User: An arginine projects from a helix of my target, a DUF4398 domain-containing protein, toward the heavy chain of an antibody Fv. Numbering runs sequentially along each chain.

Target: MAGDVKNESSVHVALMLYKARALRTLGLNTAAREVLTAALRKKRGRSEELLRALRYERACLYEDLGQHRRARSEFEKLYAEAPDYEDVAKRLGL

Starting Fv: VH: EVQLVESGGGLVQPGGSLKLSCAASGFTFSDSAMNWVRQAPGKGLEWVARIRDKPYRYDTYYADSVKDRFTISRDDSKNTAYLQMNNLKTEDTAVYYCAREPRGYFHAFDYWGQGTLVTVSS VL: QTVVTQEPSLTVSPGGTVTLTCGSSTGAITSSFRVNWVQQKPGQAPRGLIGTTDNKLSGTPARFSGSLLGGKAALTLSGVQPEDEAEYYCLLTNNKGYVFGGGTKLTVL

Modelled complex:
Amino acid sequence: MAGDVKNESSVHVALMLYKARALRTLGLNTAAREVLTAALRKKRGRSEELLRALRYERACLYEDLGQHRRARSEFEKLYAEAPDYEDVAKRLGL
Amino acid sequence: EVQLVESGGGLVQPGGSLKLSCAASGFTFSDSAMNWVRQAPGKGLEWVARIRDKPYRYDTYYADSVKDRFTISRDDSKNTAYLQMNNLKTEDTAVYYCAREPRGYFHAFDYWGQGTLVTVSS
Amino acid sequence: QTVVTQEPSLTVSPGGTVTLTCGSSTGAITSSFRVNWVQQKPGQAPRGLIGTTDNKLSGTPARFSGSLLGGKAALTLSGVQPEDEAEYYCLLTNNKGYVFGGGTKLTVL
Repeated sequence: MAGDVKNESSVHVALMLYKARALRTLGLNTAAREVLTAALRKKRGRSEELLRALRYERACLYEDLGQHRRARSEFEKLYAEAPDYEDVAKRLGL
Repeated sequence: EVQLVESGGGLVQPGGSLKLSCAASGFTFSDSAMNWVRQAPGKGLEWVARIRDKPYRYDTYYADSVKDRFTISRDDSKNTAYLQMNNLKTEDTAVYYCAREPRGYFHAFDYWGQGTLVTVSS
Repeated sequence: QTVVTQEPSLTVSPGGTVTLTCGSSTGAITSSFRVNWVQQKPGQAPRGLIGTTDNKLSGTPARFSGSLLGGKAALTLSGVQPEDEAEYYCLLTNNKGYVFGGGTKLTVL
């Protein structure tokens, strides 16, 4: 069963997010961050919702890896775009 | 086959305590956040509490109506979520459901248990 | 505090089309709200129908579709069946967790 190119690209990026979450479950946080960084380099096949999920996940990984300045910067951007997204306000101490 | 089974409901006096359990099977429990949702007799659904999975440090979230009285927890080795309810009030009378929130791309409360009844009356 | 508003009741004939709406007191609903729709038939536990605005969950009949419409979330039933008689709840995220709407009782006559 064939899908269009846009659907296939969106599925591919969504699978990268799933892979990163699985790596996080295994405690492989550096590998998970690298998968998300690669996913965020792709210019096509990303909805606004998928892009926001990738950025959120990587921001959580920055915190877990002790990269607190990077994590806070990303959470502040997410908050400015969508103040009610996930627990971003909580992570900013608001 | 995904299954969620709540237990621990019953009759309790105001000010009392109960601990609810939600036993899960048929999926990787550790990959999901878990939620408690209640429904007072003849009323709508009310979200109560959420606990995230391990990669999110088991972060917890509560409705204002239960904050500081209820505690959600989980034991991934037993595939079970819990709701400790303290200082119960008559307005806490409801059927309590647990619901799965999988860590997929699409957010969903996809599978629900059958519920356990909590009655708070003197 | 966030109030989520749904029509209290709606009636539709078998085979008809009906749209249920879900609005937020905080403003227009956008894709970032990741809206869920939950069905509860009389005497039964709830079940998930739609996740993240428009994604049908496992077992959701094709006649159900989710969308955003004029600043609200919408659940559209096309070709309604008698077994669709139920209460339908929308669920929104907010910064404290989740908020359910008051529910819409759908009567099929």

How do they meet?

Advisor: All structures and binding effects here are computed predictions, not measurements. That arginine, target Arg21, lies against heavy CDR-H3. Heavy CDR-H2 reaches from the target's helices to an acidic loop carrying Glu86 and Asp87, which light CDR-L1 also touches.

User: Is the heavy G104A variant predicted to bind more strongly?

Advisor: No, it is predicted to bind more weakly, so the start remains the working design. In CDR-H3, the Gly104 backbone hydrogen-bonds to target Arg21. Alanine yields no reliable pose, leaving the cause uncertain.

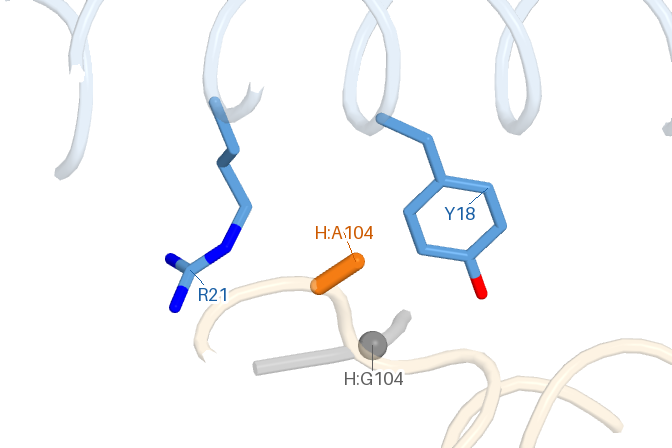
Heavy G104A near target Tyr18 and Arg21, with the old side chain gray, the new one orange and target residues blue. Only one of the repeated predictions is pictured each time, with dashes for its possible hydrogen bonds; the description keeps to bonds found in a majority of the models.

User: After heavy R103Y, does binding go down?

Advisor: No, predicted binding goes up, and this becomes the working design. In CDR-H3, Arg103 rests against target Arg21 and hydrogen-bonds to Thr25. Tyrosine lies against target Leu17, Tyr18 and Arg21, hydrogen-bonding to the first two. Heavy Asp31 and Asp53 gain salt bridges to Arg21, although some contacts elsewhere lapse. Removing a positive charge beside that arginine plausibly helps.

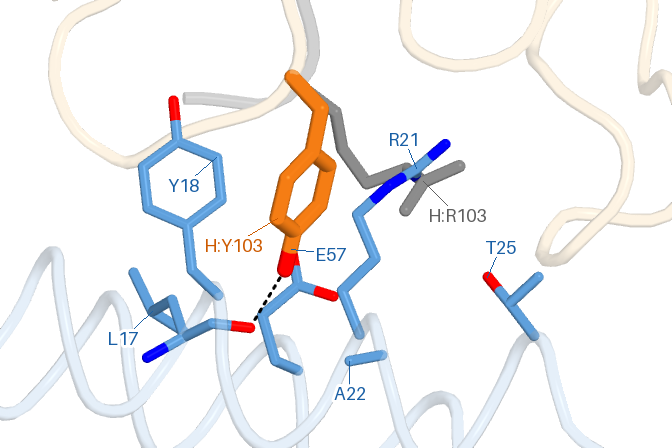
Heavy R103Y with target Leu17, Tyr18, Arg21 and Thr25.

User: Does binding survive light K96G intact?

Advisor: Yes, and it is predicted to improve, so the substitution stays. Lys96 in CDR-L3 has no lasting target contact, whereas glycine forms a backbone-to-backbone hydrogen bond with target Glu86. Light Asn95 also gains bonds to the backbones of target Glu86 and Lys90. Glycine's flexibility may let the loop settle closer.

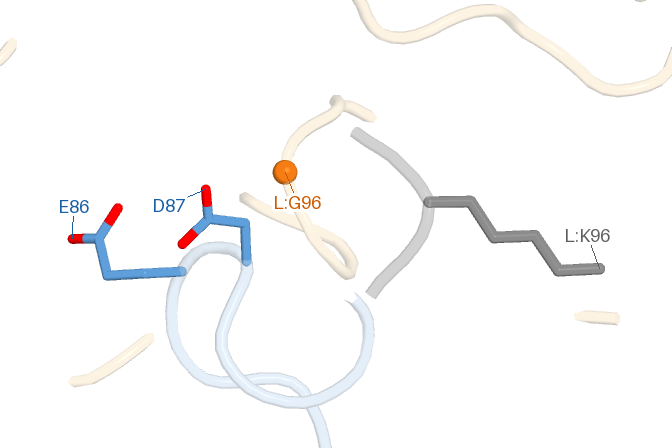
Light K96G near target Glu86 and Asp87, with the old binder laid onto the new pose.

User: Would heavy Y105F be a gain or a loss?

Advisor: Neither, by prediction, so Tyr105 stays. Both rings at this CDR-H3 position contact target Leu17, Leu50 and Ala53, suggesting that this nonpolar patch has little use for the hydroxyl.

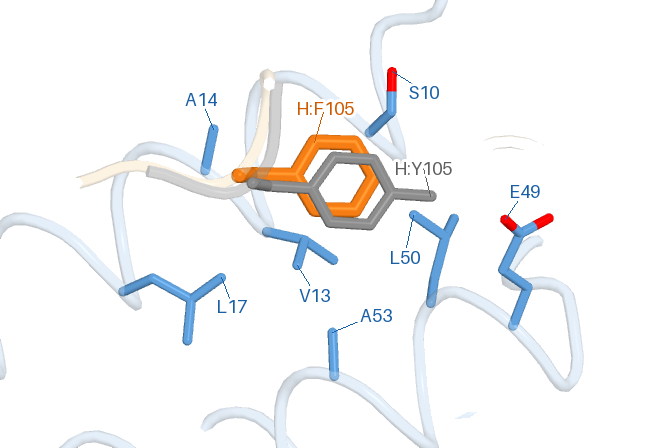
Heavy Y105F beside target Leu17, Leu50 and Ala53.

User: Is heavy Y56V expected to strengthen binding?

Advisor: No, modelled binding weakens, and the tyrosine stays. This CDR-H2 residue leans on target Glu57 and hydrogen-bonds to it, while the shorter, nonpolar valine only grazes target Arg24. Heavy Arg52 also loses its bonds to target Tyr56 and Asp87.

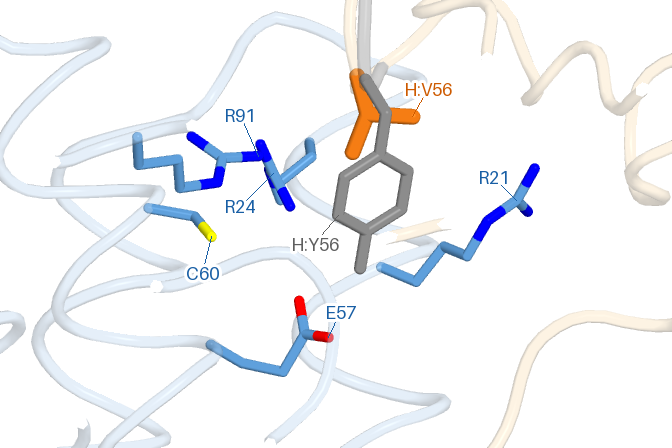
Heavy Y56V with target Arg24 and Glu57.

User: Does binding drop after heavy F106L?

Advisor: No, computed binding rises, making this the working design. Phe106 in CDR-H3 touches target Ser10 and Ala14, while leucine finds no consistent partner. Heavy Arg50 and Arg52 gain salt bridges to target Glu86, though heavy Tyr103 loses two hydrogen bonds. The benefit may therefore be indirect, with the smaller side chain letting the interface resettle.

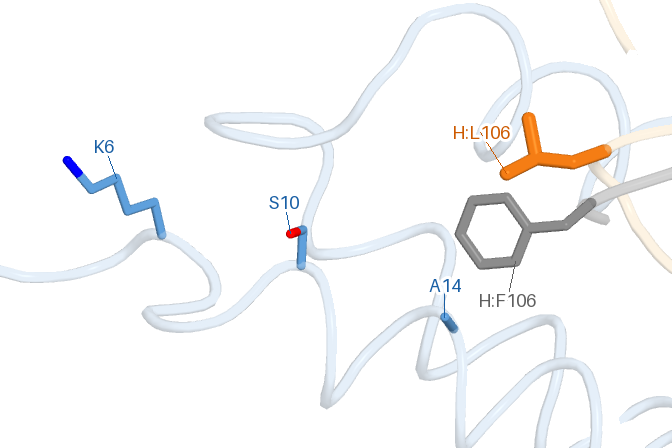
Heavy F106L near target Lys6, Ser10 and Ala14.

User: Does binding hold up under heavy D53S?

Advisor: No, it is predicted to weaken greatly, so Asp53 stays. This CDR-H2 aspartate forms a salt bridge with target Arg21, and neutral serine keeps no stable contact. Heavy Asp31 and Pro55 lose hold of Arg21 too, suggesting that the aspartate positions it for several partners.

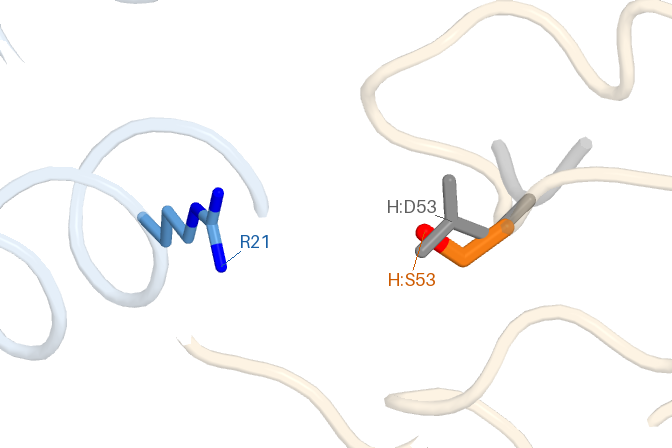
Heavy D53S beside target Arg21.

User: Would heavy Y103I help or hurt binding?

Advisor: It brings a large predicted loss and is dropped. In the working design, Tyr103 contacts target Tyr18, Arg21 and Glu57, hydrogen-bonding to the last. Isoleucine keeps only the first two, and the pose shifts. The salt bridges from heavy Asp31 to target Arg21 and from heavy Arg50 to target Glu86 disappear.

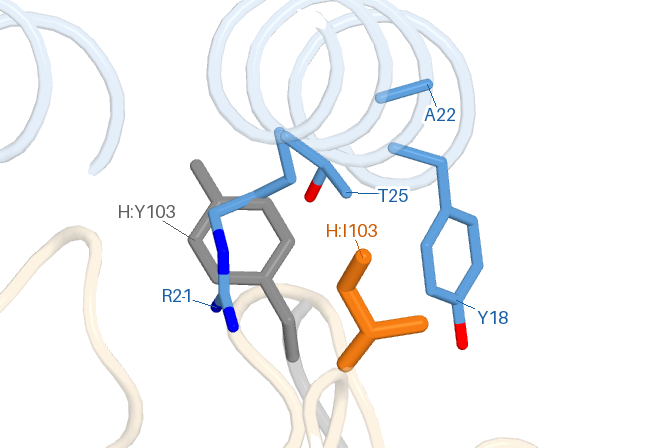
Heavy Y103I near target Tyr18 and Arg21, with the old binder laid onto the new pose.

User: Is the heavy R52P design predicted to bind more tightly?

Advisor: No, far more weakly in the model, so the arginine stays. From CDR-H2 it hydrogen-bonds to target Tyr56 and pairs with the charges of target Glu86 and Asp87. Proline can do neither and might distort the loop, but there is no dependable pose to confirm this.

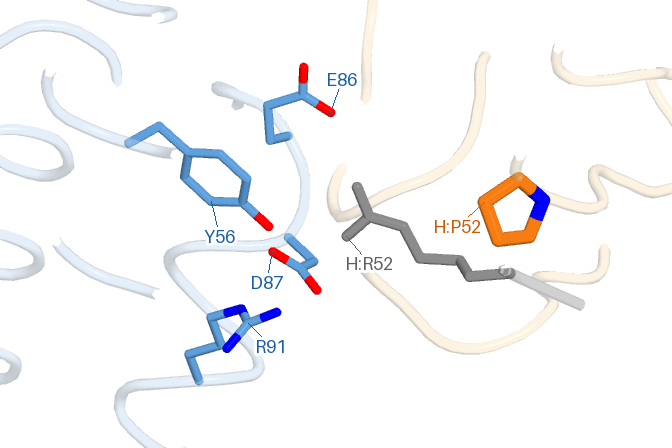
Heavy R52P with target Tyr56, Glu86, Asp87 and Arg91.

User: After heavy Y103V, does binding fall?

Advisor: Yes, predicted binding falls sharply, and the working design stands. Valine reaches only target Arg21, giving up Tyr18 and Glu57, and the salt bridges of heavy Asp31 and Arg50 break again. A small branched side chain seems unable to replace the ring.

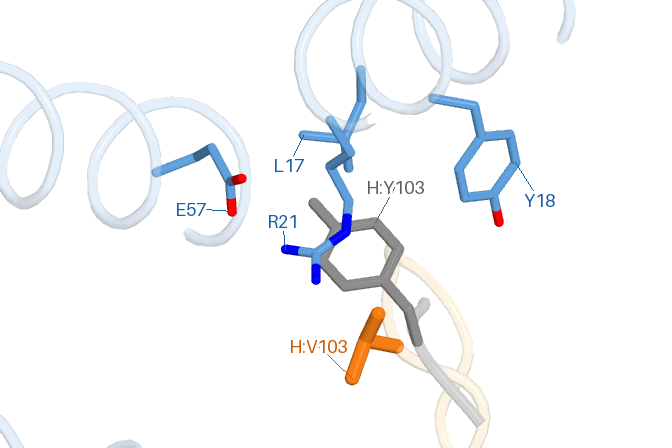
Heavy Y103V with target Leu17, Tyr18, Arg21 and Glu57.

User: Does binding come through light S31A intact?

Advisor: Yes, it is predicted to be about the same, and Ser31 stays. This CDR-L1 serine hydrogen-bonds to target Glu48 and Arg52 and touches Glu49, while alanine merely brushes all three. Those bonds apparently add little, perhaps because water can replace them.

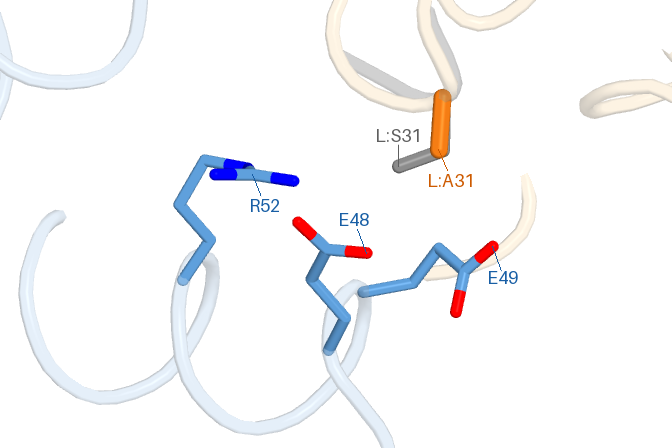
Light S31A near target Glu48, Glu49 and Arg52.

User: Is heavy Y103F a gain or a loss?

Advisor: Neither is predicted, so tyrosine remains. Phenylalanine lacks the hydrogen bond to target Glu57 but still lies against Tyr18, Arg21 and Glu57, and adds Leu17. The aromatic ring appears to matter more than its hydroxyl.

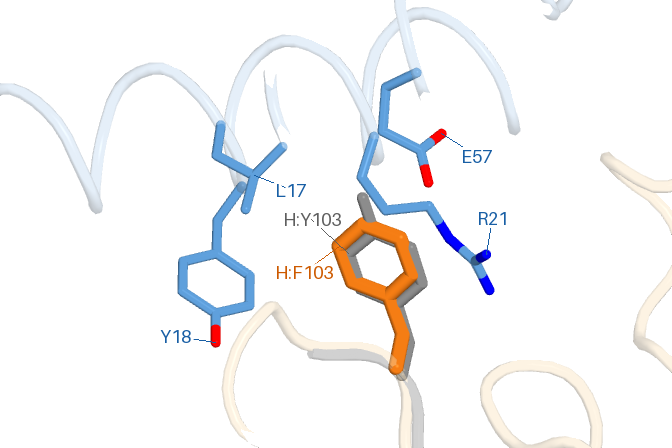
Heavy Y103F among target Leu17, Tyr18, Arg21 and Glu57.

User: Is heavy Y103Q expected to bind more strongly?

Advisor: No, computed binding is far weaker, and it is set aside. Of tyrosine's partners, glutamine keeps only target Arg21, which loses its contacts with heavy Asp31 and Pro55. Being neutral is evidently not enough here; a flat ring probably supports that arginine.

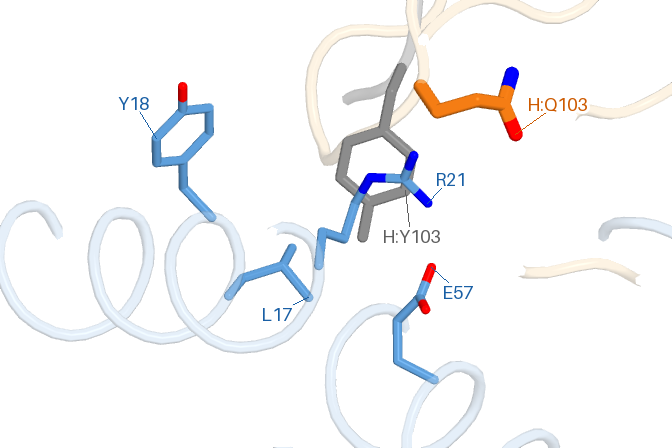
Heavy Y103Q beside target Leu17, Tyr18, Arg21 and Glu57.

User: Does light N94R lower binding?

Advisor: No, predicted binding stays level, and Asn94 is retained. This CDR-L3 asparagine scarcely reaches target Glu86, while arginine forms a salt bridge with target Asp84. The cost of immobilizing and desolvating the long side chain may cancel the benefit.

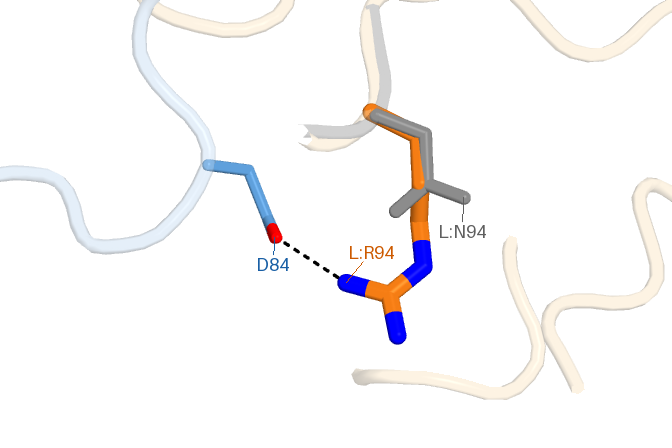
Light N94R beside target Asp84.

User: Does binding survive heavy G104N intact?

Advisor: No, it weakens greatly in the prediction, so glycine stays. Gly104 now just skims target Tyr18. Asparagine presses against it, but heavy Arg50 and Arg52 lose their salt bridges to the target's acidic loop. Since alanine also fares worse, the position may need glycine's small size or backbone freedom.

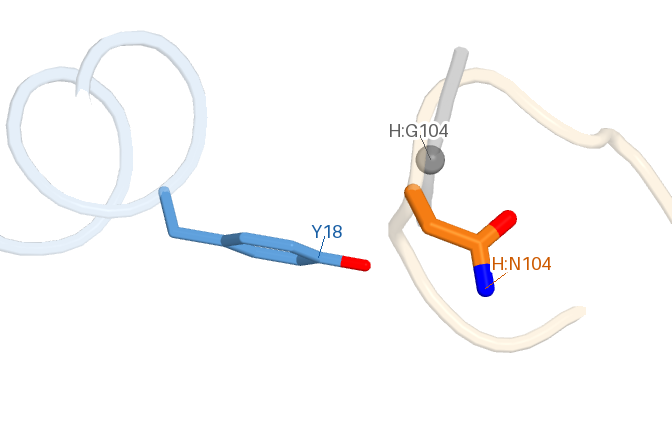
Heavy G104N next to target Tyr18.

User: Would light N95Q be a gain or a loss?

Advisor: Neither, as modelled, and Asn95 stays. In CDR-L3 it rests on target Lys90 and hydrogen-bonds to its backbone. Glutamine makes only glancing contacts with target Asp84, Glu86, Asp87 and Ala89, so that bond seems dispensable.

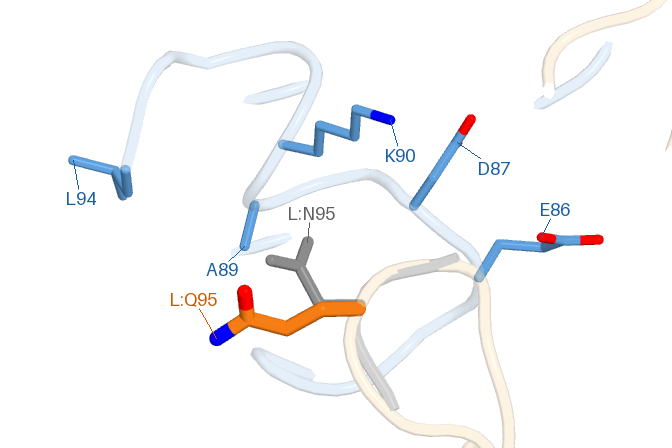
Light N95Q near target Glu86, Asp87, Ala89 and Lys90.

User: Which design comes out best overall?

Advisor: The one combining heavy R103Y+F106L with light K96G, predicted to bind far better than the start.

Its sequence: VH: EVQLVESGGGLVQPGGSLKLSCAASGFTFSDSAMNWVRQAPGKGLEWVARIRDKPYRYDTYYADSVKDRFTISRDDSKNTAYLQMNNLKTEDTAVYYCAREPYGYLHAFDYWGQGTLVTVSS VL: QTVVTQEPSLTVSPGGTVTLTCGSSTGAITSSFRVNWVQQKPGQAPRGLIGTTDNKLSGTPARFSGSLLGGKAALTLSGVQPEDEAEYYCLLTNNGGYVFGGGTKLTVL

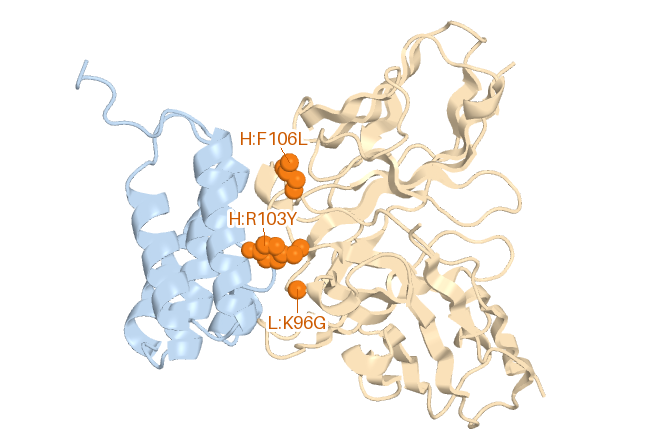
The whole final complex, with the target pale blue, the binder pale orange and side chains that differ from the start as orange spheres.

User: What does this target want from a binder?

Advisor: The predictions favor surrounding target Arg21 with an aromatic ring at heavy 103, either tyrosine or phenylalanine, and an aspartate at heavy 53. They favor arginine at heavy 52 for target Glu86 and Asp87, and tyrosine at heavy 56 for target Glu57. Glycine is preferred at heavy 104 and light 96, and leucine over phenylalanine at heavy 106, probably for loop fit.

Heavy 105 accepts either ring against the nonpolar patch, and light 31, 94 and 95 tolerate the substitutions tried. The predictions argue against nonaromatic residues at heavy 103, added bulk at heavy 104, valine at heavy 56, and giving up the charged side chains at heavy 52 and 53.